Mutating a nanobody against a bacterial OB-fold protein

The surface covered by this nanobody is made of several target strands, bordered by loops and short helices. It combines nonpolar side chains with exposed backbone and a few positive charges. The target is an OB-fold protein from Pseudomonadota, possibly one domain of a longer chain.

Target sequence: MRILQPYFDGLTQGKLLLPHCRSCGKVHFYPRHACPHCWGEAYDWKPAKGTARVVTHTRVLANPPSAFEHLLPFDIAIVALDEGVSMLTNVVDSASLAVGDELKLDFVQRDGKTLPVFKTAR

Starting nanobody: QVQLQESGGGLVQAGGSLRLSCAVSGSISDIHAMGWYRQAPGKQREFVASIFSNGNTLYRDSVKGRFTISRDNAKNTVYLQMNSLKPEDTAVYYCNALDADGFIGADDDGYWGQGTQVTVSS

Predicted structure:
Amino acid sequence: MRILQPYFDGLTQGKLLLPHCRSCGKVHFYPRHACPHCWGEAYDWKPAKGTARVVTHTRVLANPPSAFEHLLPFDIAIVALDEGVSMLTNVVDSASLAVGDELKLDFVQRDGKTLPVFKTAR
Amino acid sequence: QVQLQESGGGLVQAGGSLRLSCAVSGSISDIHAMGWYRQAPGKQREFVASIFSNGNTLYRDSVKGRFTISRDNAKNTVYLQMNSLKPEDTAVYYCNALDADGFIGADDDGYWGQGTQVTVSS
């Protein structure tokens, strides 16, 4: 869908662009064809500040999807961005995680794609 | 393709219990994570619980100890057992499934059900 192309173009540029609905002003994630709040179809795409907090997390020790096998062990989390949206993500460079920890947005290359990840602020 | 159908919602008094079900059809072997989100009127959709194909689970802190996510592979069904329900648990509950492209990295939105209403009266 061409409406979501700015999101994917942003990733190749090391940006996590968030859809701010032009009709109601609300943001959402993951980006959708129409705003889930008001059904508007026009967005202002703004880069995330890159600050988030851990909502919940778990460490994967075994049997991940095959593309992630070489990353074992790795952390996954639901994080809440300062913009008020949440996302499921990989947390890299973590020694330990606790609910409420502050994380920073980063990007990694995996299978020819640039993907958003989060790391500890330390 | 994967199709998801929620059931088990309803009206319940505070302190009560409900069990939500999500019946899964289609290409089930490609699903790496399944979970529940909820949305109250005027609020962002929020993460509730998730279960991964390897058995890892995630829970939002406010539901830990009260809600249990589980999977019955023989019935192709994911459950959310909700105990000790509170008025703040009132929302439409949505089932979500992620394939390899949606698993960590936010490459797509995954698959969603139509939602089931849960109303908790005081």

All structures and binding effects here are model predictions, and experiments might show something different. Residues are numbered sequentially along each chain, without an antibody numbering scheme. Each round tested a mutation on the best design so far, called the reference.

Round 1 tried G105->I in CDR3, and predicted affinity fell sharply. The glycine had only grazed target Y7, L88, L115 and P116, and isoleucine found no steady partner. The nanobody shifted, and its N56 lost hydrogen bonds to target T58 and the R59 backbone. The loop may need glycine's small size or backbone flexibility here.

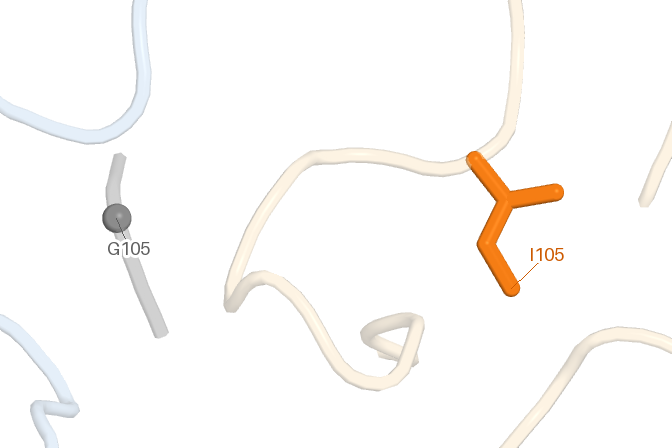
G105->I, with the old binder laid onto the new pose, the old side chain gray and the new one orange; target residues, blue in these close-ups, are too distant to be drawn here. Dashes in these pictures mark polar contacts in a single prediction; some don't hold up in repeat predictions, and the text doesn't count them.

In round 2, L58->I in CDR2 was predicted to diminish binding greatly. Leucine had rested against the target strand at T56, H57 and T58, whereas the variant could not be placed reliably. Isoleucine is the same size but branches closer to the backbone, which suggests that shape matters at this spot.

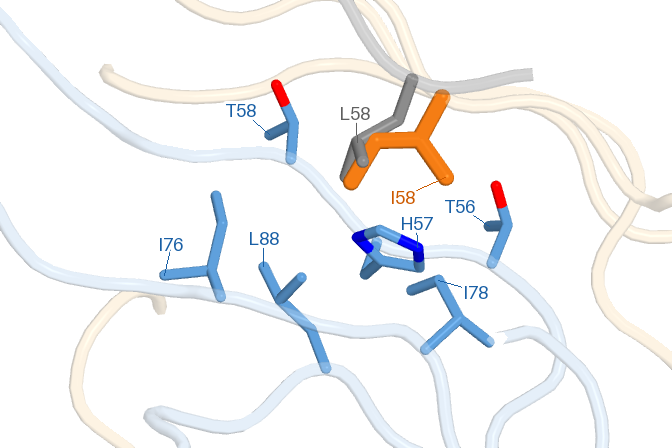
L58->I beside target T56, H57, T58, I76, I78 and L88.

D107->G, the CDR3 mutation of round 3, was expected to hurt. Aspartate had formed a salt bridge with target K113 and a backbone hydrogen bond with target Y30, while glycine merely brushed target F8. Binder D101 took over the salt bridge, but binder I104 lost contact with target F74, I76 and T89. The aspartate probably helped position the loop.

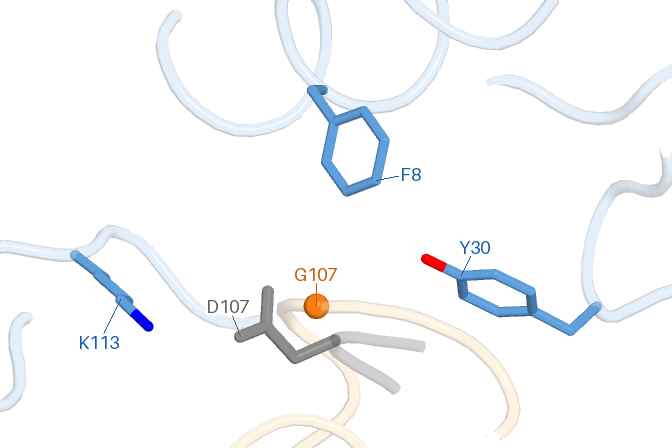
D107->G with target F8, Y30 and K113.

With D107->S in round 4, predicted affinity dropped steeply. Serine also gave up both aspartate interactions for a faint touch on target F8. Binder I104 left target I76 and T89, and binder D109 stopped packing against target Y30. A small polar group apparently could not replace the charge, and this time no substitute salt bridge appeared.

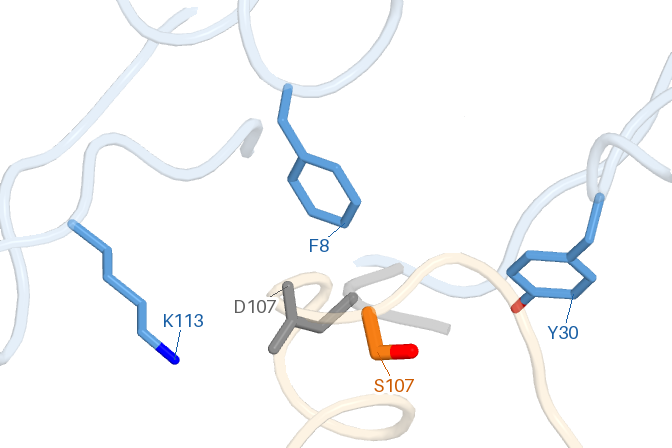
D107->S with target F8, Y30 and K113.

Round 5 introduced F103->T in CDR3, which was expected to hurt badly. The phenylalanine had lain against target P65 and F68, and without it no dependable binding arrangement emerged. Proline and aromatic rings make good partners for a flat ring, and the short, polar threonine probably could not cover them.

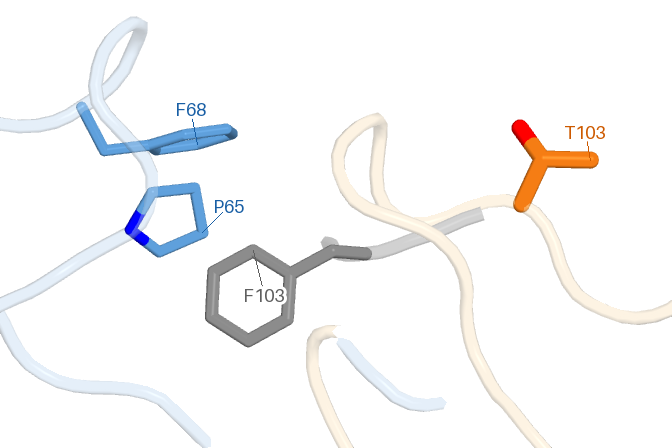
F103->T laid onto the earlier design's pose, near target P65 and F68.

G105->L followed in round 6 and brought a large fall in predicted affinity. Leucine exchanged glycine's light contacts for a marginal one with target L4, and the nanobody moved again. New contacts formed elsewhere, but binder F103 came off target P65 and binder I104 came off target F68. Moving the branch point away from the backbone did not seem to make bulk acceptable.

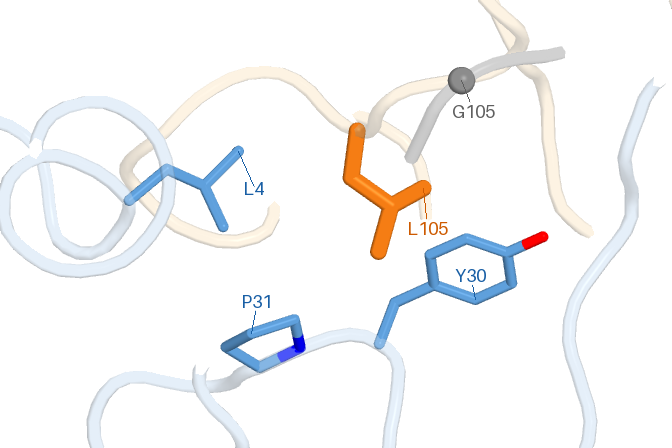
G105->L, with the old binder laid onto the new pose, near target L4, Y30 and P31.

In round 7, I104->V in CDR3 was predicted to diminish binding severely. Isoleucine had touched target F68, F74, I76, T89 and N90, a largely nonpolar patch. With valine, just one carbon smaller, the placement of the nanobody became uncertain. This position may need enough reach to meet the target.

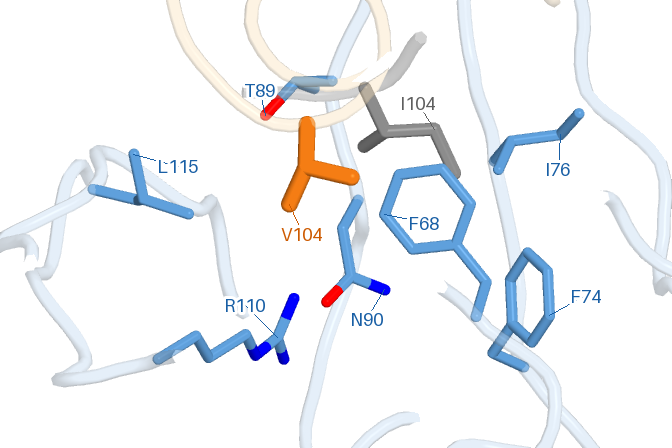
I104->V among target F68, F74, I76, T89, N90, R110 and L115.

Round 8 tested G105->R, and predicted affinity fell a long way. Arginine only skimmed target K113 and L115, and in the shifted complex binder F47, D61 and F103 lost their respective contacts with target T56, V99 and P65. Nearness to a lysine is unfavorable for arginine, but since uncharged replacements also moved the nanobody, bulk or lost flexibility is the likelier common cause.

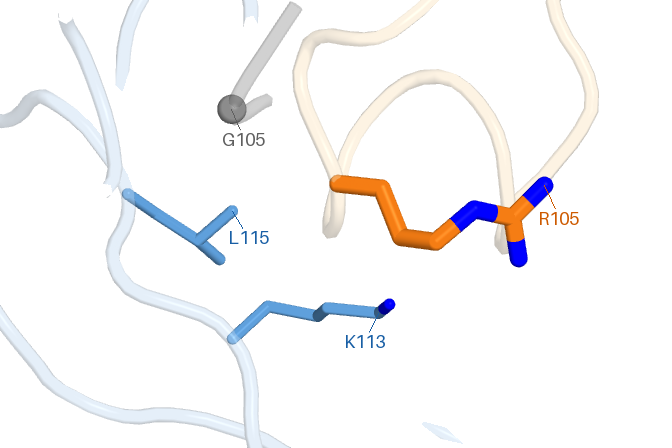
G105->R, with the old binder laid onto the new pose, beside target K113 and L115.

L58->F, in round 9, was expected to hurt considerably. Leucine's packing along target T56, H57 and T58 gave way to a complex that could not be modelled with confidence. A rigid ring may fit poorly where this part of CDR2 lies against the target strand.

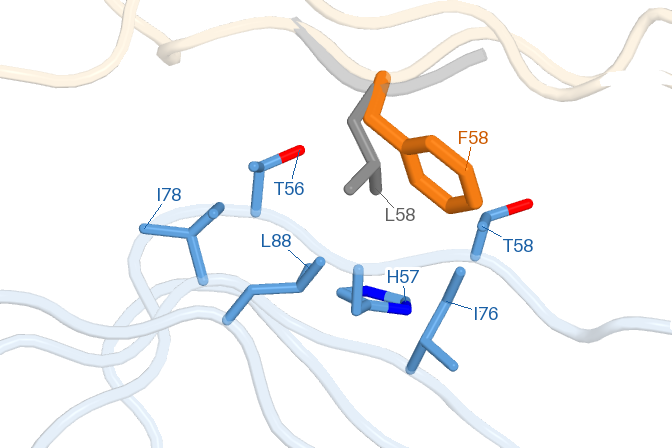
L58->F laid onto the earlier design's pose, near target T56, H57, T58, I76, I78 and L88.

Round 10 made A33->F in CDR1, which was predicted to boost binding. Alanine had had no lasting contact, but phenylalanine reached target I76 and L88, plausibly covering nonpolar strand surface that a methyl group could not. Binder H32 gained target F68, and binder F52 gained target V60 and P65, although binder F103 let go of P65. This variant became the reference.

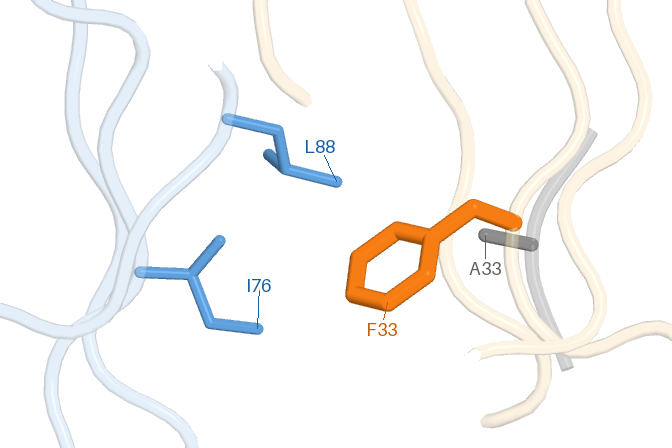
A33->F with target I76 and L88.

In round 11, L58->W sent predicted affinity far below that of the new reference. The leucine had still been packed against target T56, H57 and T58, and tryptophan yielded no trustworthy placement. The failure of an isomer and of both larger rings points to a close fit around leucine.

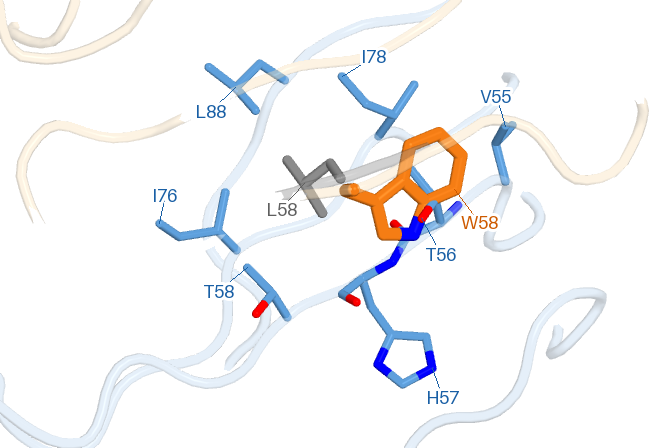
L58->W laid onto the earlier design's pose, near target V55, T56, H57, T58, I76, I78 and L88.

F33->W was tried in round 12 and was expected to hurt. Tryptophan met the same target residues as phenylalanine, I76 and L88, and binder A106 even added a contact with target P116. The contacts do not explain the decline, though the larger ring with its polar NH may suit this patch less well. F33 was kept.

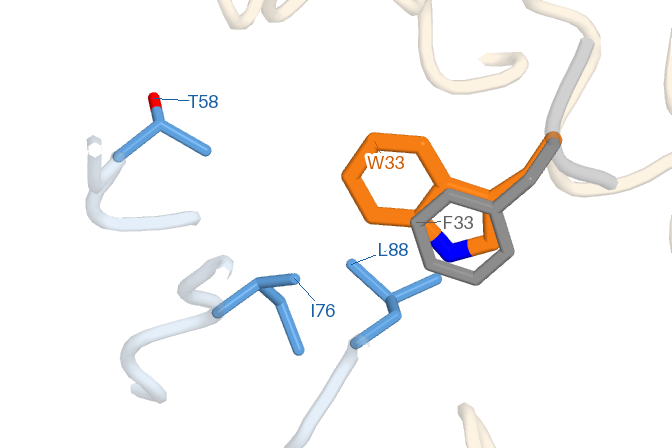
F33->W with target T58, I76 and L88.

For I104->F in round 13, predicted affinity rose. In the reference carrying F33, isoleucine had been packing only against target T89. Phenylalanine instead reached target F68 and L71, both helical, and R110. An aromatic ring suits such neighbors, since it can bury nonpolar surface and lie against an arginine. Binder F33 also gained target F68 and binder F103 picked up T89, while binder D61 lost target V99. The mutation joined F33 in the reference.

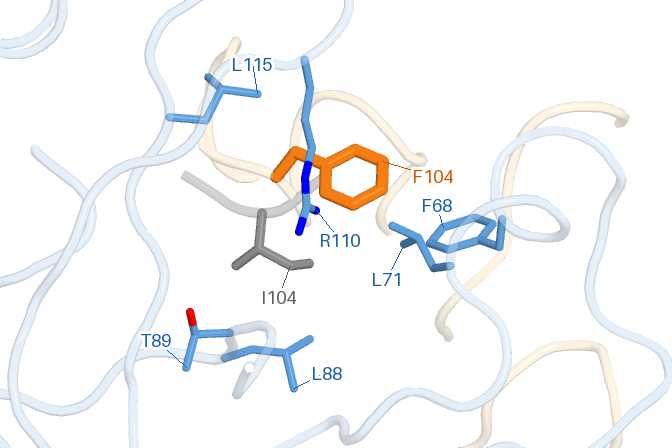
I104->F among target F68, L71, L88, T89, R110 and L115.

Round 14 changed CDR2 with F52->H, and a major loss of binding was predicted. Phenylalanine had nestled among target V60, P64, P65, F68, F74 and I76, while the histidine variant had no well-defined position on the target. Its smaller, polar ring was probably a poor match for such oily surroundings.

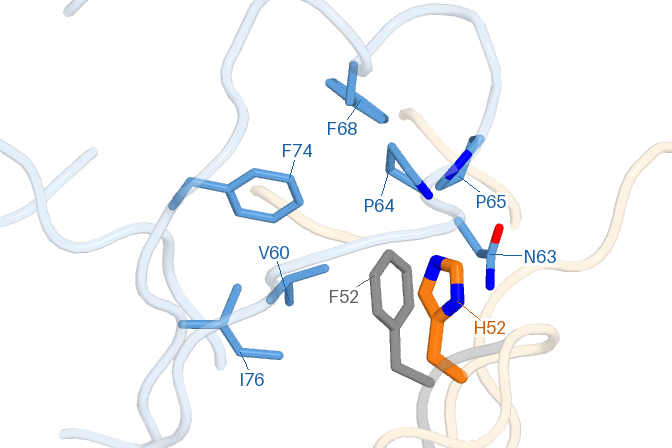
F52->H among target V60, N63, P64, P65, F68, F74 and I76.

F104->M, in round 15, was predicted to diminish binding. Methionine kept target F68 and added L115 but gave up L71 and R110, and binder F33 lost its own contact with F68. A salt bridge from binder D101 to target K113 and a restored contact between binder D61 and target V99 did not compensate. A flexible chain seemed to serve less well than a broad ring, so F104 stayed.

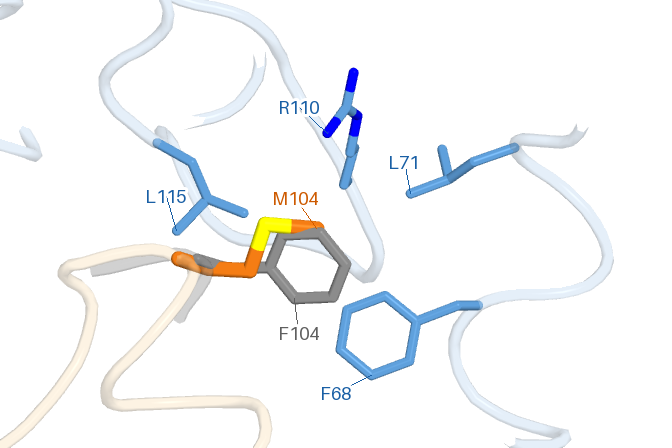
F104->M with target F68, L71, R110 and L115.

The best design overall was A33->F + I104->F. It was predicted to bind far better than the starting nanobody, and its interface was modelled with confidence.

Final nanobody: QVQLQESGGGLVQAGGSLRLSCAVSGSISDIHFMGWYRQAPGKQREFVASIFSNGNTLYRDSVKGRFTISRDNAKNTVYLQMNSLKPEDTAVYYCNALDADGFFGADDDGYWGQGTQVTVSS

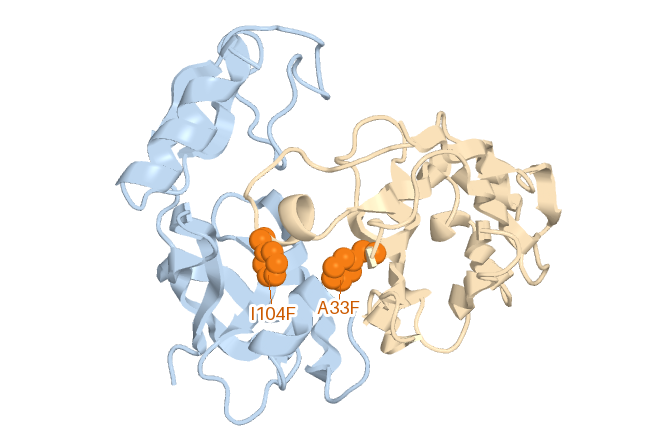
The whole final complex, with the target pale blue, the binder pale orange and the side chains changed from the start as orange spheres.

For this target, the predictions favor phenylalanines at binder positions 33, 52, 103 and 104. All of them touched target F68 in the best design, and together they covered the nonpolar surface around target P65, L71, F74, I76 and L88. They also favor leucine at binder 58 against target T56 to T58, and glycine at binder 105. Aspartate was preferred at binder 107, though that was tested only in the starting design and it made no steady contact in the best one. The hydrogen bonds from binder N54, N56 and Y59, and the salt bridge from binder D109 to target R32, were present in both designs but were not tested by mutation.

The predictions argue against bulky side chains at binder 105, isoleucine or aromatic rings at 58, polar replacements at 52 and 103, and valine or methionine at 104. Added size was expected to help where it reached nearby nonpolar surface, but only up to a point, as tryptophan at 33 showed.